Interface mutations in a minibinder against a NifU-family SUF protein

The target is a NifU-family protein of the SUF system for iron–sulfur cluster assembly, from Rhodospirillales, and the sequence used may be one domain of it.

Target sequence: MSGAADVGDLYQRLIMERARAPLHAGRPARFDAEAEGDNPMCGDRVHLRLSCAGGAIGEVWHETRGCAICVASADLMADAVAGRSRAAAEELADAFEAMVATGAVPDREDFSELRALSGVHEYRSRHRCATLPWQALRAALTKTMETGHGG

Starting 66-residue minibinder: SRREELERILAILKILRDIFQEALDYVHDNFDTESEETQALMRAFERILSILWSAIYDTQKEIDKL

Computed backbone of the complex, before any changes:
């Protein structure tokens, strides 16, 4: 009882709004890297495409099929990483994954909307729903290095 | 009242969501998650949870309009 109540509503208003009307869903006409991620345990699937400009991430777009947590996580991730260097985006991914694992919200300005997903830590079966888009992001960023943009 | 009816429905939906979420966690923690049968069961619970979460959200939106 208390644990479920303390988690609050896993599907906070922001999560449901982004899941139903994501701001970054779609396939862009142009992109510099793409990667997929899937979670066979729950059927979630994420396809990311991103652009790069001047050593930074430009736009991130996703096509996500899955639960509201996965869709919202992908969409909020796209907001959070736009304009960041690869290293900063990787650091943000590390911090997000730590929040999902522990429930502890980082004291960071860039977590204002991402904190909506902190309640996921109480549901072990949902951890991968939340982190899948970030794993796809890491894969896409690695591909930007492989195509010679990183050296 | 309409508010009281919607709040009752919301409470019931949350109880159901919690039951199915606990069932999903149980399967995740105690079954072989590499098994196709386990994955199919988890996907089925996920679909039920998706319906319940959508209904919860819609019910809350109606309450907020009052």
């Amino acid at each position: 009882m208390s644990g479920a109540a303390d988690v609050g509503d896993l599907y906070q208003r922001l999560i449901m709004e982004r899941a139903r009307a994501p701001l970054h869903a779609g396939r862009p006409a142009r992109f510099d890297a793409e990667a997929e991620g899937d979670n066979p345990m729950c059927g979630d699937r994420v396809h990311l495409r991103l652009s790069c400009a001047g050593g930074a991430i430009g736009e991130v777009w996703h096509e996500t099929r899955g639960c509201a947590i996965c869709v919202a996580s992908a969409d909020l991730m796209a907001d959070a990483v736009a304009g960041r260097s690869r290293a900063a985006a990787e650091e943000l991914a590390d911090a997000f994954e730590a929040m999902v694992a522990t429930g502890a919200v980082p004291d960071r300005e860039d977590f204002s909307e991402l904190r909506a997903l902190s309640g996921v830590h109480e549901y072990r079966s949902r951890h991968r729903c939340a982190t899948l888009p970030w794993q796809a992001l890491r894969a896409a960023l690695t591909k930007t290095m492989e195509t010679g943009h990183g050296g | 009242s309409r508010r009281e009816e919607l709040e009752r429905i919301l409470a019931i939906l949350k109880i159901l969501r919690d039951i199915f979420q606990e069932a999903l966690d149980y399967v995740h923690d105690n079954f072989d998650t590499e098994s196709e049968e386990t994955q199919a069961l988890m996907r089925a619970f996920e679909r039920i949870l998706s319906i319940l979460w959508s209904a919860i959200y819609d019910t809350q939106k109606e309450i907020d309009k009052l």

The target's site includes a helical stretch from Asp9 to Arg20, a loop bearing Pro40 to Cys42, the region around Cys67, and a loop from Tyr123 to Arg126. The binder meets it with two helices. All structures and binding effects described here, however plausible, are computed and not measured.

Round 1. Arg43→Thr ranks worse than the starting design, the initial running best. In binder helix 2, Arg43 hydrogen-bonds to the backbone of the target's Pro40 and lies against Cys42 and Gly43. The variant has no reliable pose, perhaps because threonine is too short to reach this loop.

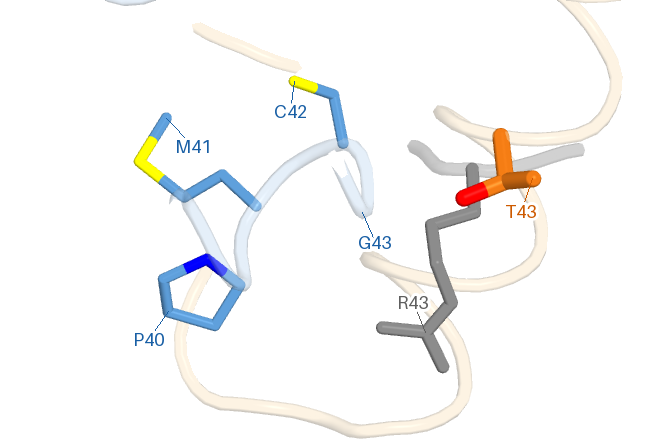
Arg43→Thr near target Pro40 to Gly43, with the old side chain gray, the new one orange and target residues blue. The close-ups each come from a single predicted structure, whose polar contacts are dashed; the text counts only contacts that most of the models share.

Round 2. Asp58→Asn brings a large predicted loss. Asp58, in helix 2, forms a salt bridge with the target's Arg20. Asparagine keeps the size but removes the charge, and no binding mode is confidently predicted, suggesting that the starting design leans on this ion pair.

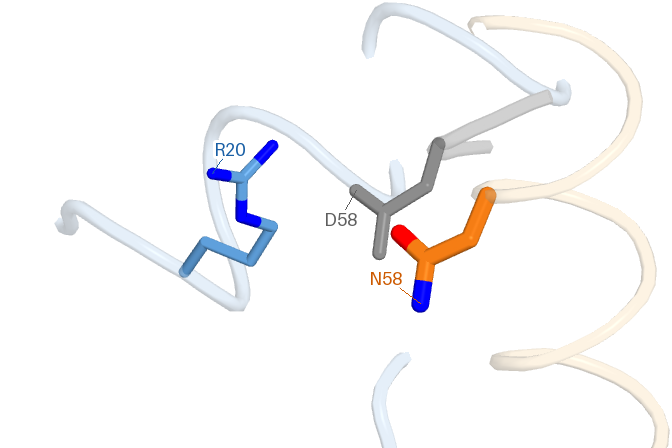
Asp58→Asn beside target Arg20.

Round 3. With Tyr57→Asn, the design ranks far worse. The ring of Tyr57, in helix 2, rests on the target's Arg13, Met16, Glu17 and Arg20. A small amide probably cannot cover methionine and the hydrocarbon portions of those charged side chains, and the variant's placement is uncertain.

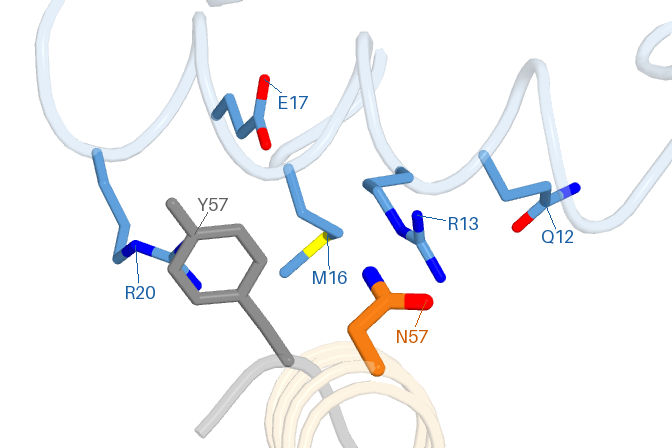
Tyr57→Asn with target Arg13, Met16, Glu17 and Arg20.

Round 4. Asp29→Gly gives a predicted loss. Asp29, in helix 1, pairs with the target's Arg124. Glycine removes that salt bridge and tends to loosen helices, and either effect could explain why no dependable pose emerges.

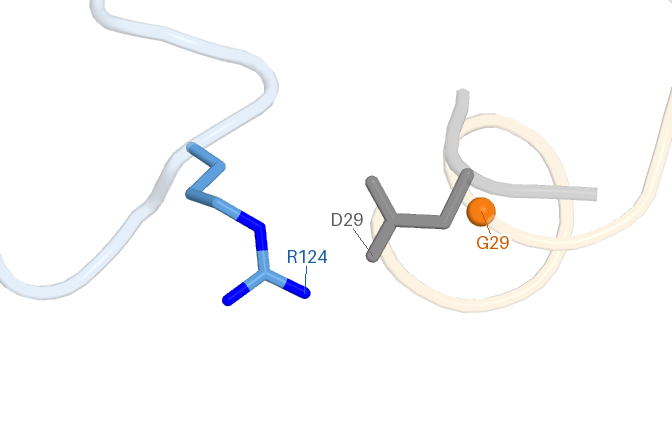
Asp29→Gly beside target Arg124.

Round 5. Arg43→Leu and Glu46→Pro together rank far worse, with no trustworthy pose. Leucine cannot supply Arg43's side-chain hydrogen bonding at the target's Pro40 loop. Glu46 touches the target's Cys67 and pairs with Arg126, whereas proline is uncharged and may distort helix 2. The mutations' shares cannot be separated.

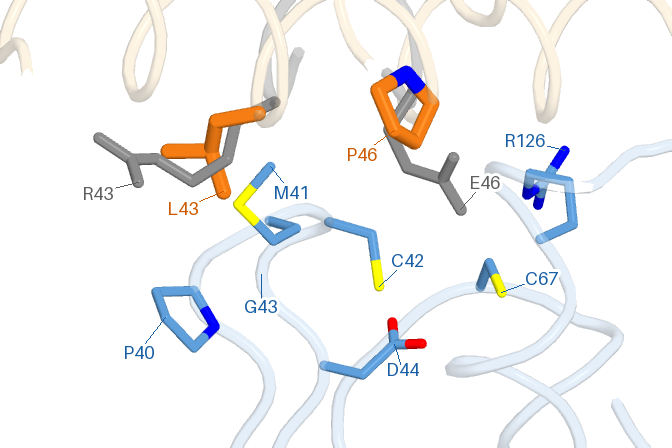
Arg43→Leu and Glu46→Pro with target Pro40 to Asp44, Cys67 and Arg126.

Round 6. Arg17→Met with Asp64→Glu leaves the ranking essentially unchanged. Neither residue at binder position 17, in helix 1, steadily touches the target, and Glu64, in helix 2, preserves the salt bridge to the target's Arg13. Added packing by the binder's Asp25 and Trp53 brings no net benefit, and the starting design remains the running best.

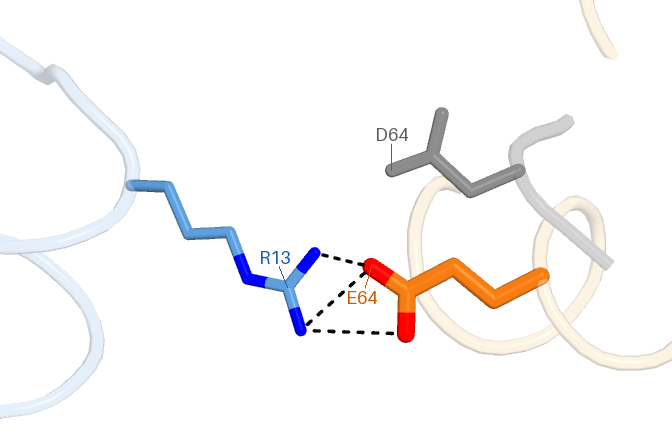
Asp64→Glu beside target Arg13.

Round 7. Glu46→His yields a predicted gain and becomes the running best. Glutamate's salt bridge to the target's Arg126 and contact with Cys67 give way to a ring packed against Cys42 and Arg126. The binder's Asp25 also loses its hydrogen bond to the backbone of target Ser125. The ring's fit between the loops appears to outweigh these losses.

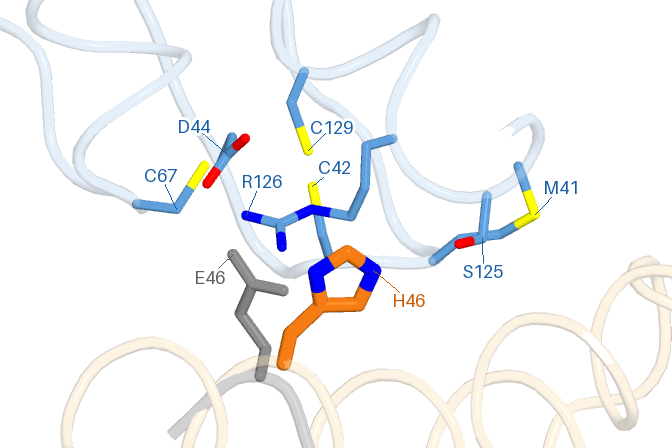
Glu46→His among target Cys42, Cys67, Ser125 and Arg126.

Round 8. Asp58→Glu ranks worse than the running best. The salt bridge to the target's Arg20 survives, so the contacts do not explain the result. The longer, more flexible side chain may simply suit the spacing less well.

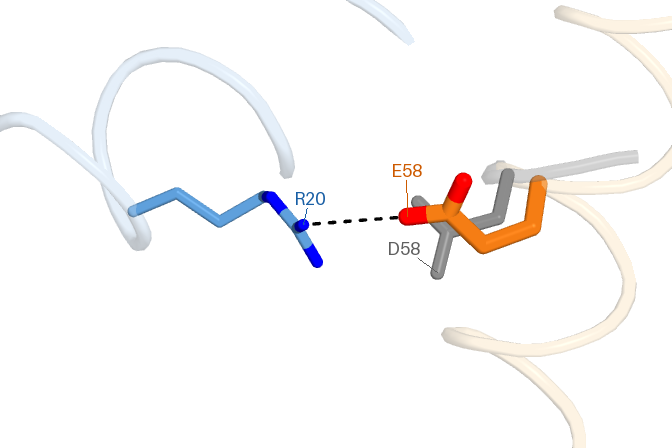
Asp58→Glu beside target Arg20.

Round 9. Combining His46→Leu and Tyr57→Glu causes a large predicted loss, and the pose becomes uncertain. The binder gives up the ring against the target's Cys42 and Arg126 and the ring over its Met16. Round 3 suggests that losing tyrosine could suffice, but neither mutation is isolated here.

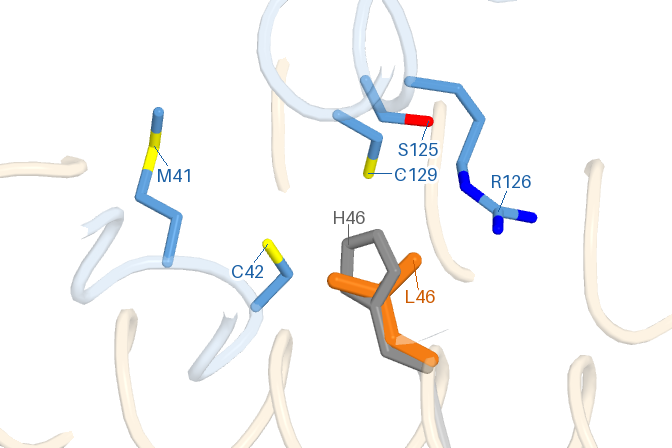
His46→Leu, overlaid on the earlier pose, with target Cys42, Ser125 and Arg126.

Round 10. Asp25→Leu ranks far worse. Asp25, in helix 1, hydrogen-bonds to the target's Ser125, which leucine's side chain cannot do. The variant cannot be placed with confidence, suggesting that this loop needs a polar partner.

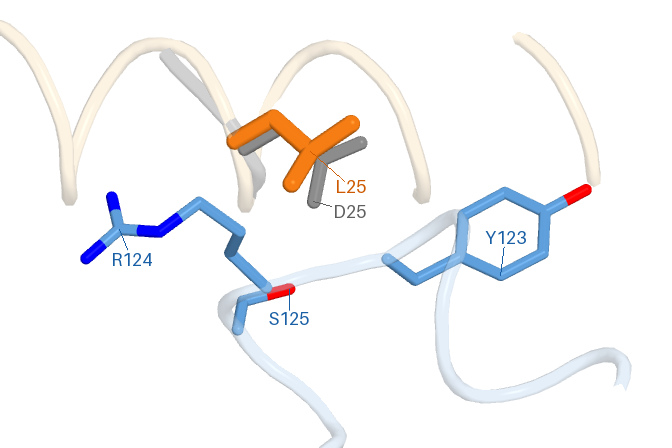
Asp25→Leu, overlaid on the earlier pose, with target Tyr123, Arg124 and Ser125.

Round 11. Leu24→Ala with Ser50→Asp ranks better, and both are carried forward. In helix 1, alanine retains little of leucine's packing on the target's Ser125. In helix 2, Ser50 only grazes the target's Cys67, whereas Asp50 packs on Cys67 and Tyr11 and hydrogen-bonds to Tyr11 and the Ala68 backbone. The binder's His46 gains a hydrogen bond to the target's Cys42 backbone and touches Cys67 and Cys129, while Ser54 and Tyr57 lose contact with target Arg20. The new polar bonds plausibly help, although neither mutation is tested alone.

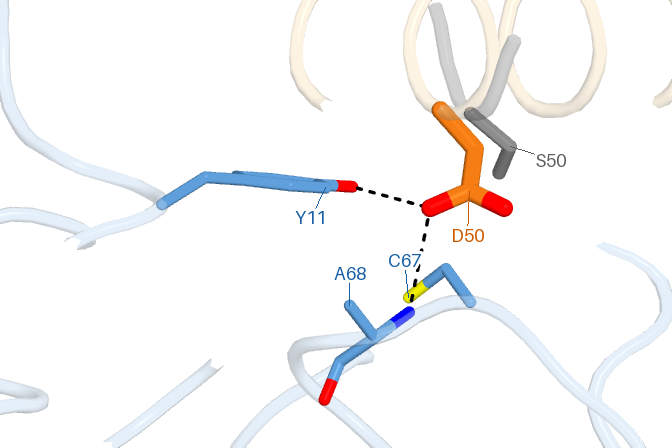
Ser50→Asp with target Tyr11, Cys67 and Ala68.

Round 12. For Asp29→His with Asp50→Phe, the predicted loss is large and no convincing pose is found. Histidine forfeits the salt bridge to the target's Arg124. Phenylalanine cannot reproduce the hydrogen bonds to Tyr11 and Ala68 and may crowd them. Either mutation could be responsible.

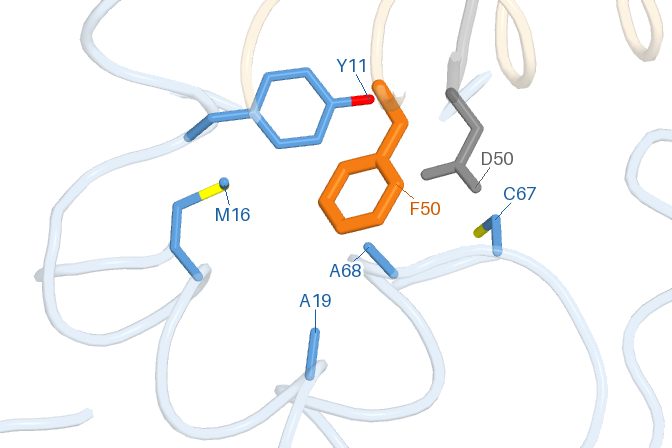
Asp50→Phe with target Tyr11, Cys67 and Ala68.

Round 13. Arg47→Glu and Tyr57→Phe jointly rank worse. Position 47, in helix 2, has no lasting target contact before or after. Phe57 keeps tyrosine's packing on the target's Arg13 and Met16 and adds Arg20. The binder's Asp25 and Asp29 gain contacts, while His46 loses those acquired in round 11. These shifts do not identify a clear cause.

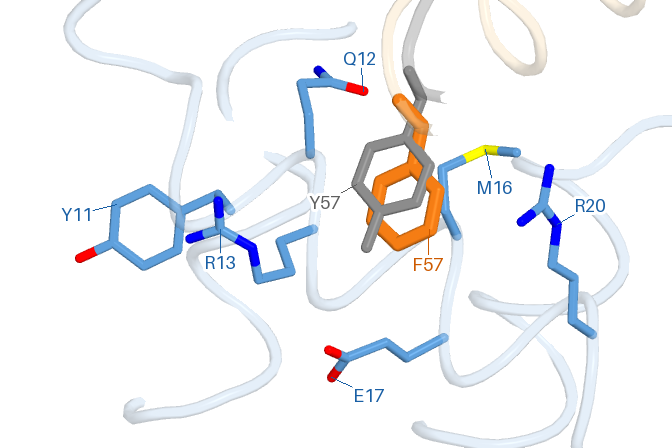
Tyr57→Phe with target Arg13, Met16 and Arg20.

Round 14. Gln60→Phe produces a predicted gain and enters the running best. Gln60, in helix 2, has no steady partner, whereas the phenyl ring lies on the target's Asp9 and Arg13, probably extending the buried surface. The binder's Lys14 now pairs with target Asp9, Arg17 hydrogen-bonds to Gln12, and Asp25 packs on Tyr123. His46 sheds its round 11 contacts here too, so they seem dispensable.

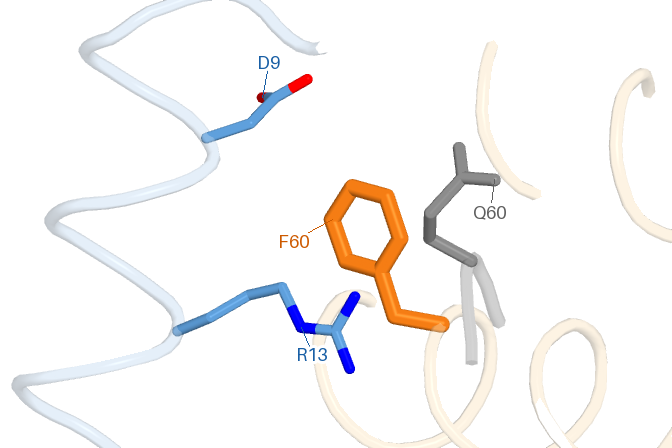
Gln60→Phe with target Asp9 and Arg13.

Round 15. Asp58→Asn, made on the current running best, ranks about the same and is not retained. A hydrogen bond to the target's Arg20 replaces the salt bridge. The contrast with round 2 suggests that the mutations accumulated since then make this charge less important.

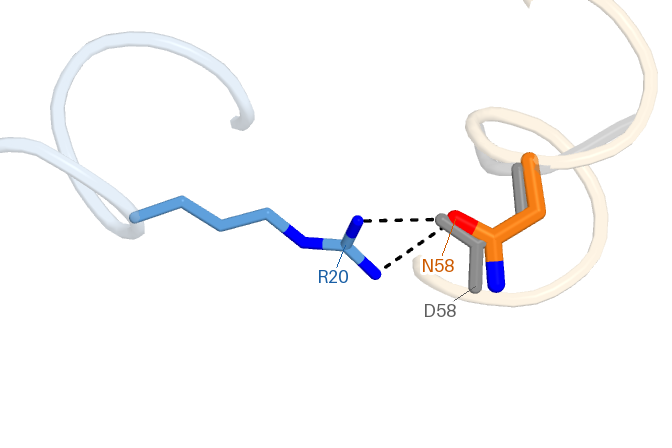
Asp58→Asn beside target Arg20.

Round 16. Asp25→Leu paired with His46→Tyr ranks far worse, leaving the binding mode unresolved. Asp25 hydrogen-bonds to the target's Ser125 and the backbone of Arg124 and Ser125, while His46 touches Cys42 and bonds to the Ser125 backbone. Leucine alone causes a large predicted loss in round 10, so the effect of the bulkier tyrosine remains unknown.

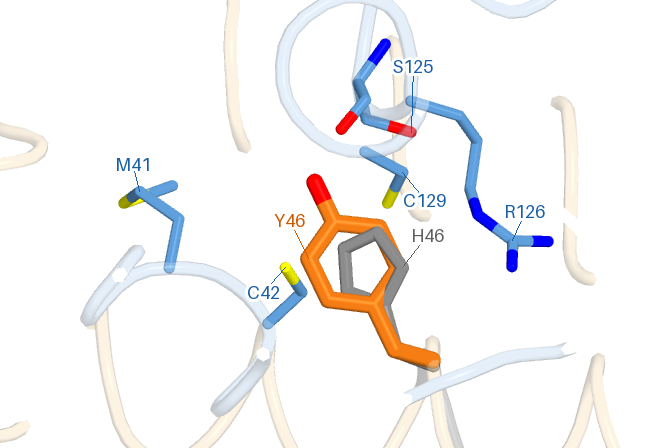
His46→Tyr, overlaid on the earlier pose, with target Cys42, Ser125 and Arg126.

The best design overall is that of round 14, carrying Leu24→Ala, Glu46→His, Ser50→Asp and Gln60→Phe. It ranks far better than the start, and its interface is confidently predicted.

Final sequence: SRREELERILAILKILRDIFQEAADYVHDNFDTESEETQALMRAFHRILDILWSAIYDTFKEIDKL

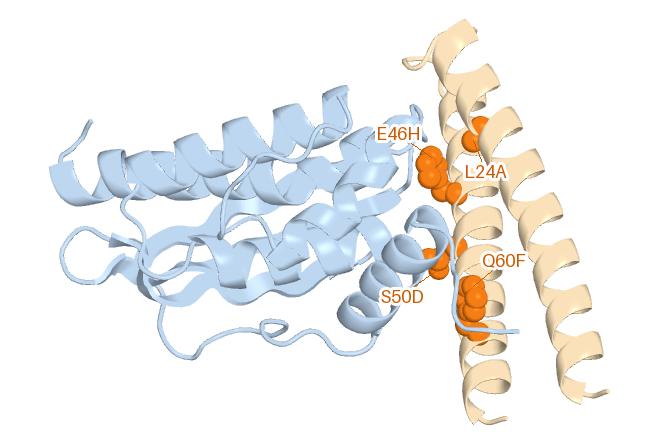
The final complex, with the target pale blue, the binder pale orange and side chains that differ from the start as orange spheres.

Against the target's Asp9–Arg20 helix, the predictions favor aromatic rings at binder positions 57 and 60, alongside Trp53, which is never varied. Charged partners flank them: Lys14 for the target's Asp9, an acid at 64 for Arg13, and Asp58 for Arg20, although asparagine serves there in the improved design.

At the target's loops, the predictions favor polar side chains: binder Asp25 for Ser125, Asp29 for Arg124, the long Arg43 for the Pro40 backbone, and His46 between Cys42 and Ser125. Asp50, by the target's Cys67 and Ala68, is favored in combination with Ala24. They argue against leucine at 25, glycine at 29, threonine at 43, asparagine at 57 and glutamate at 58. Proline, leucine or tyrosine at 46 and phenylalanine at 50 also warrant caution, but appear only alongside other mutations.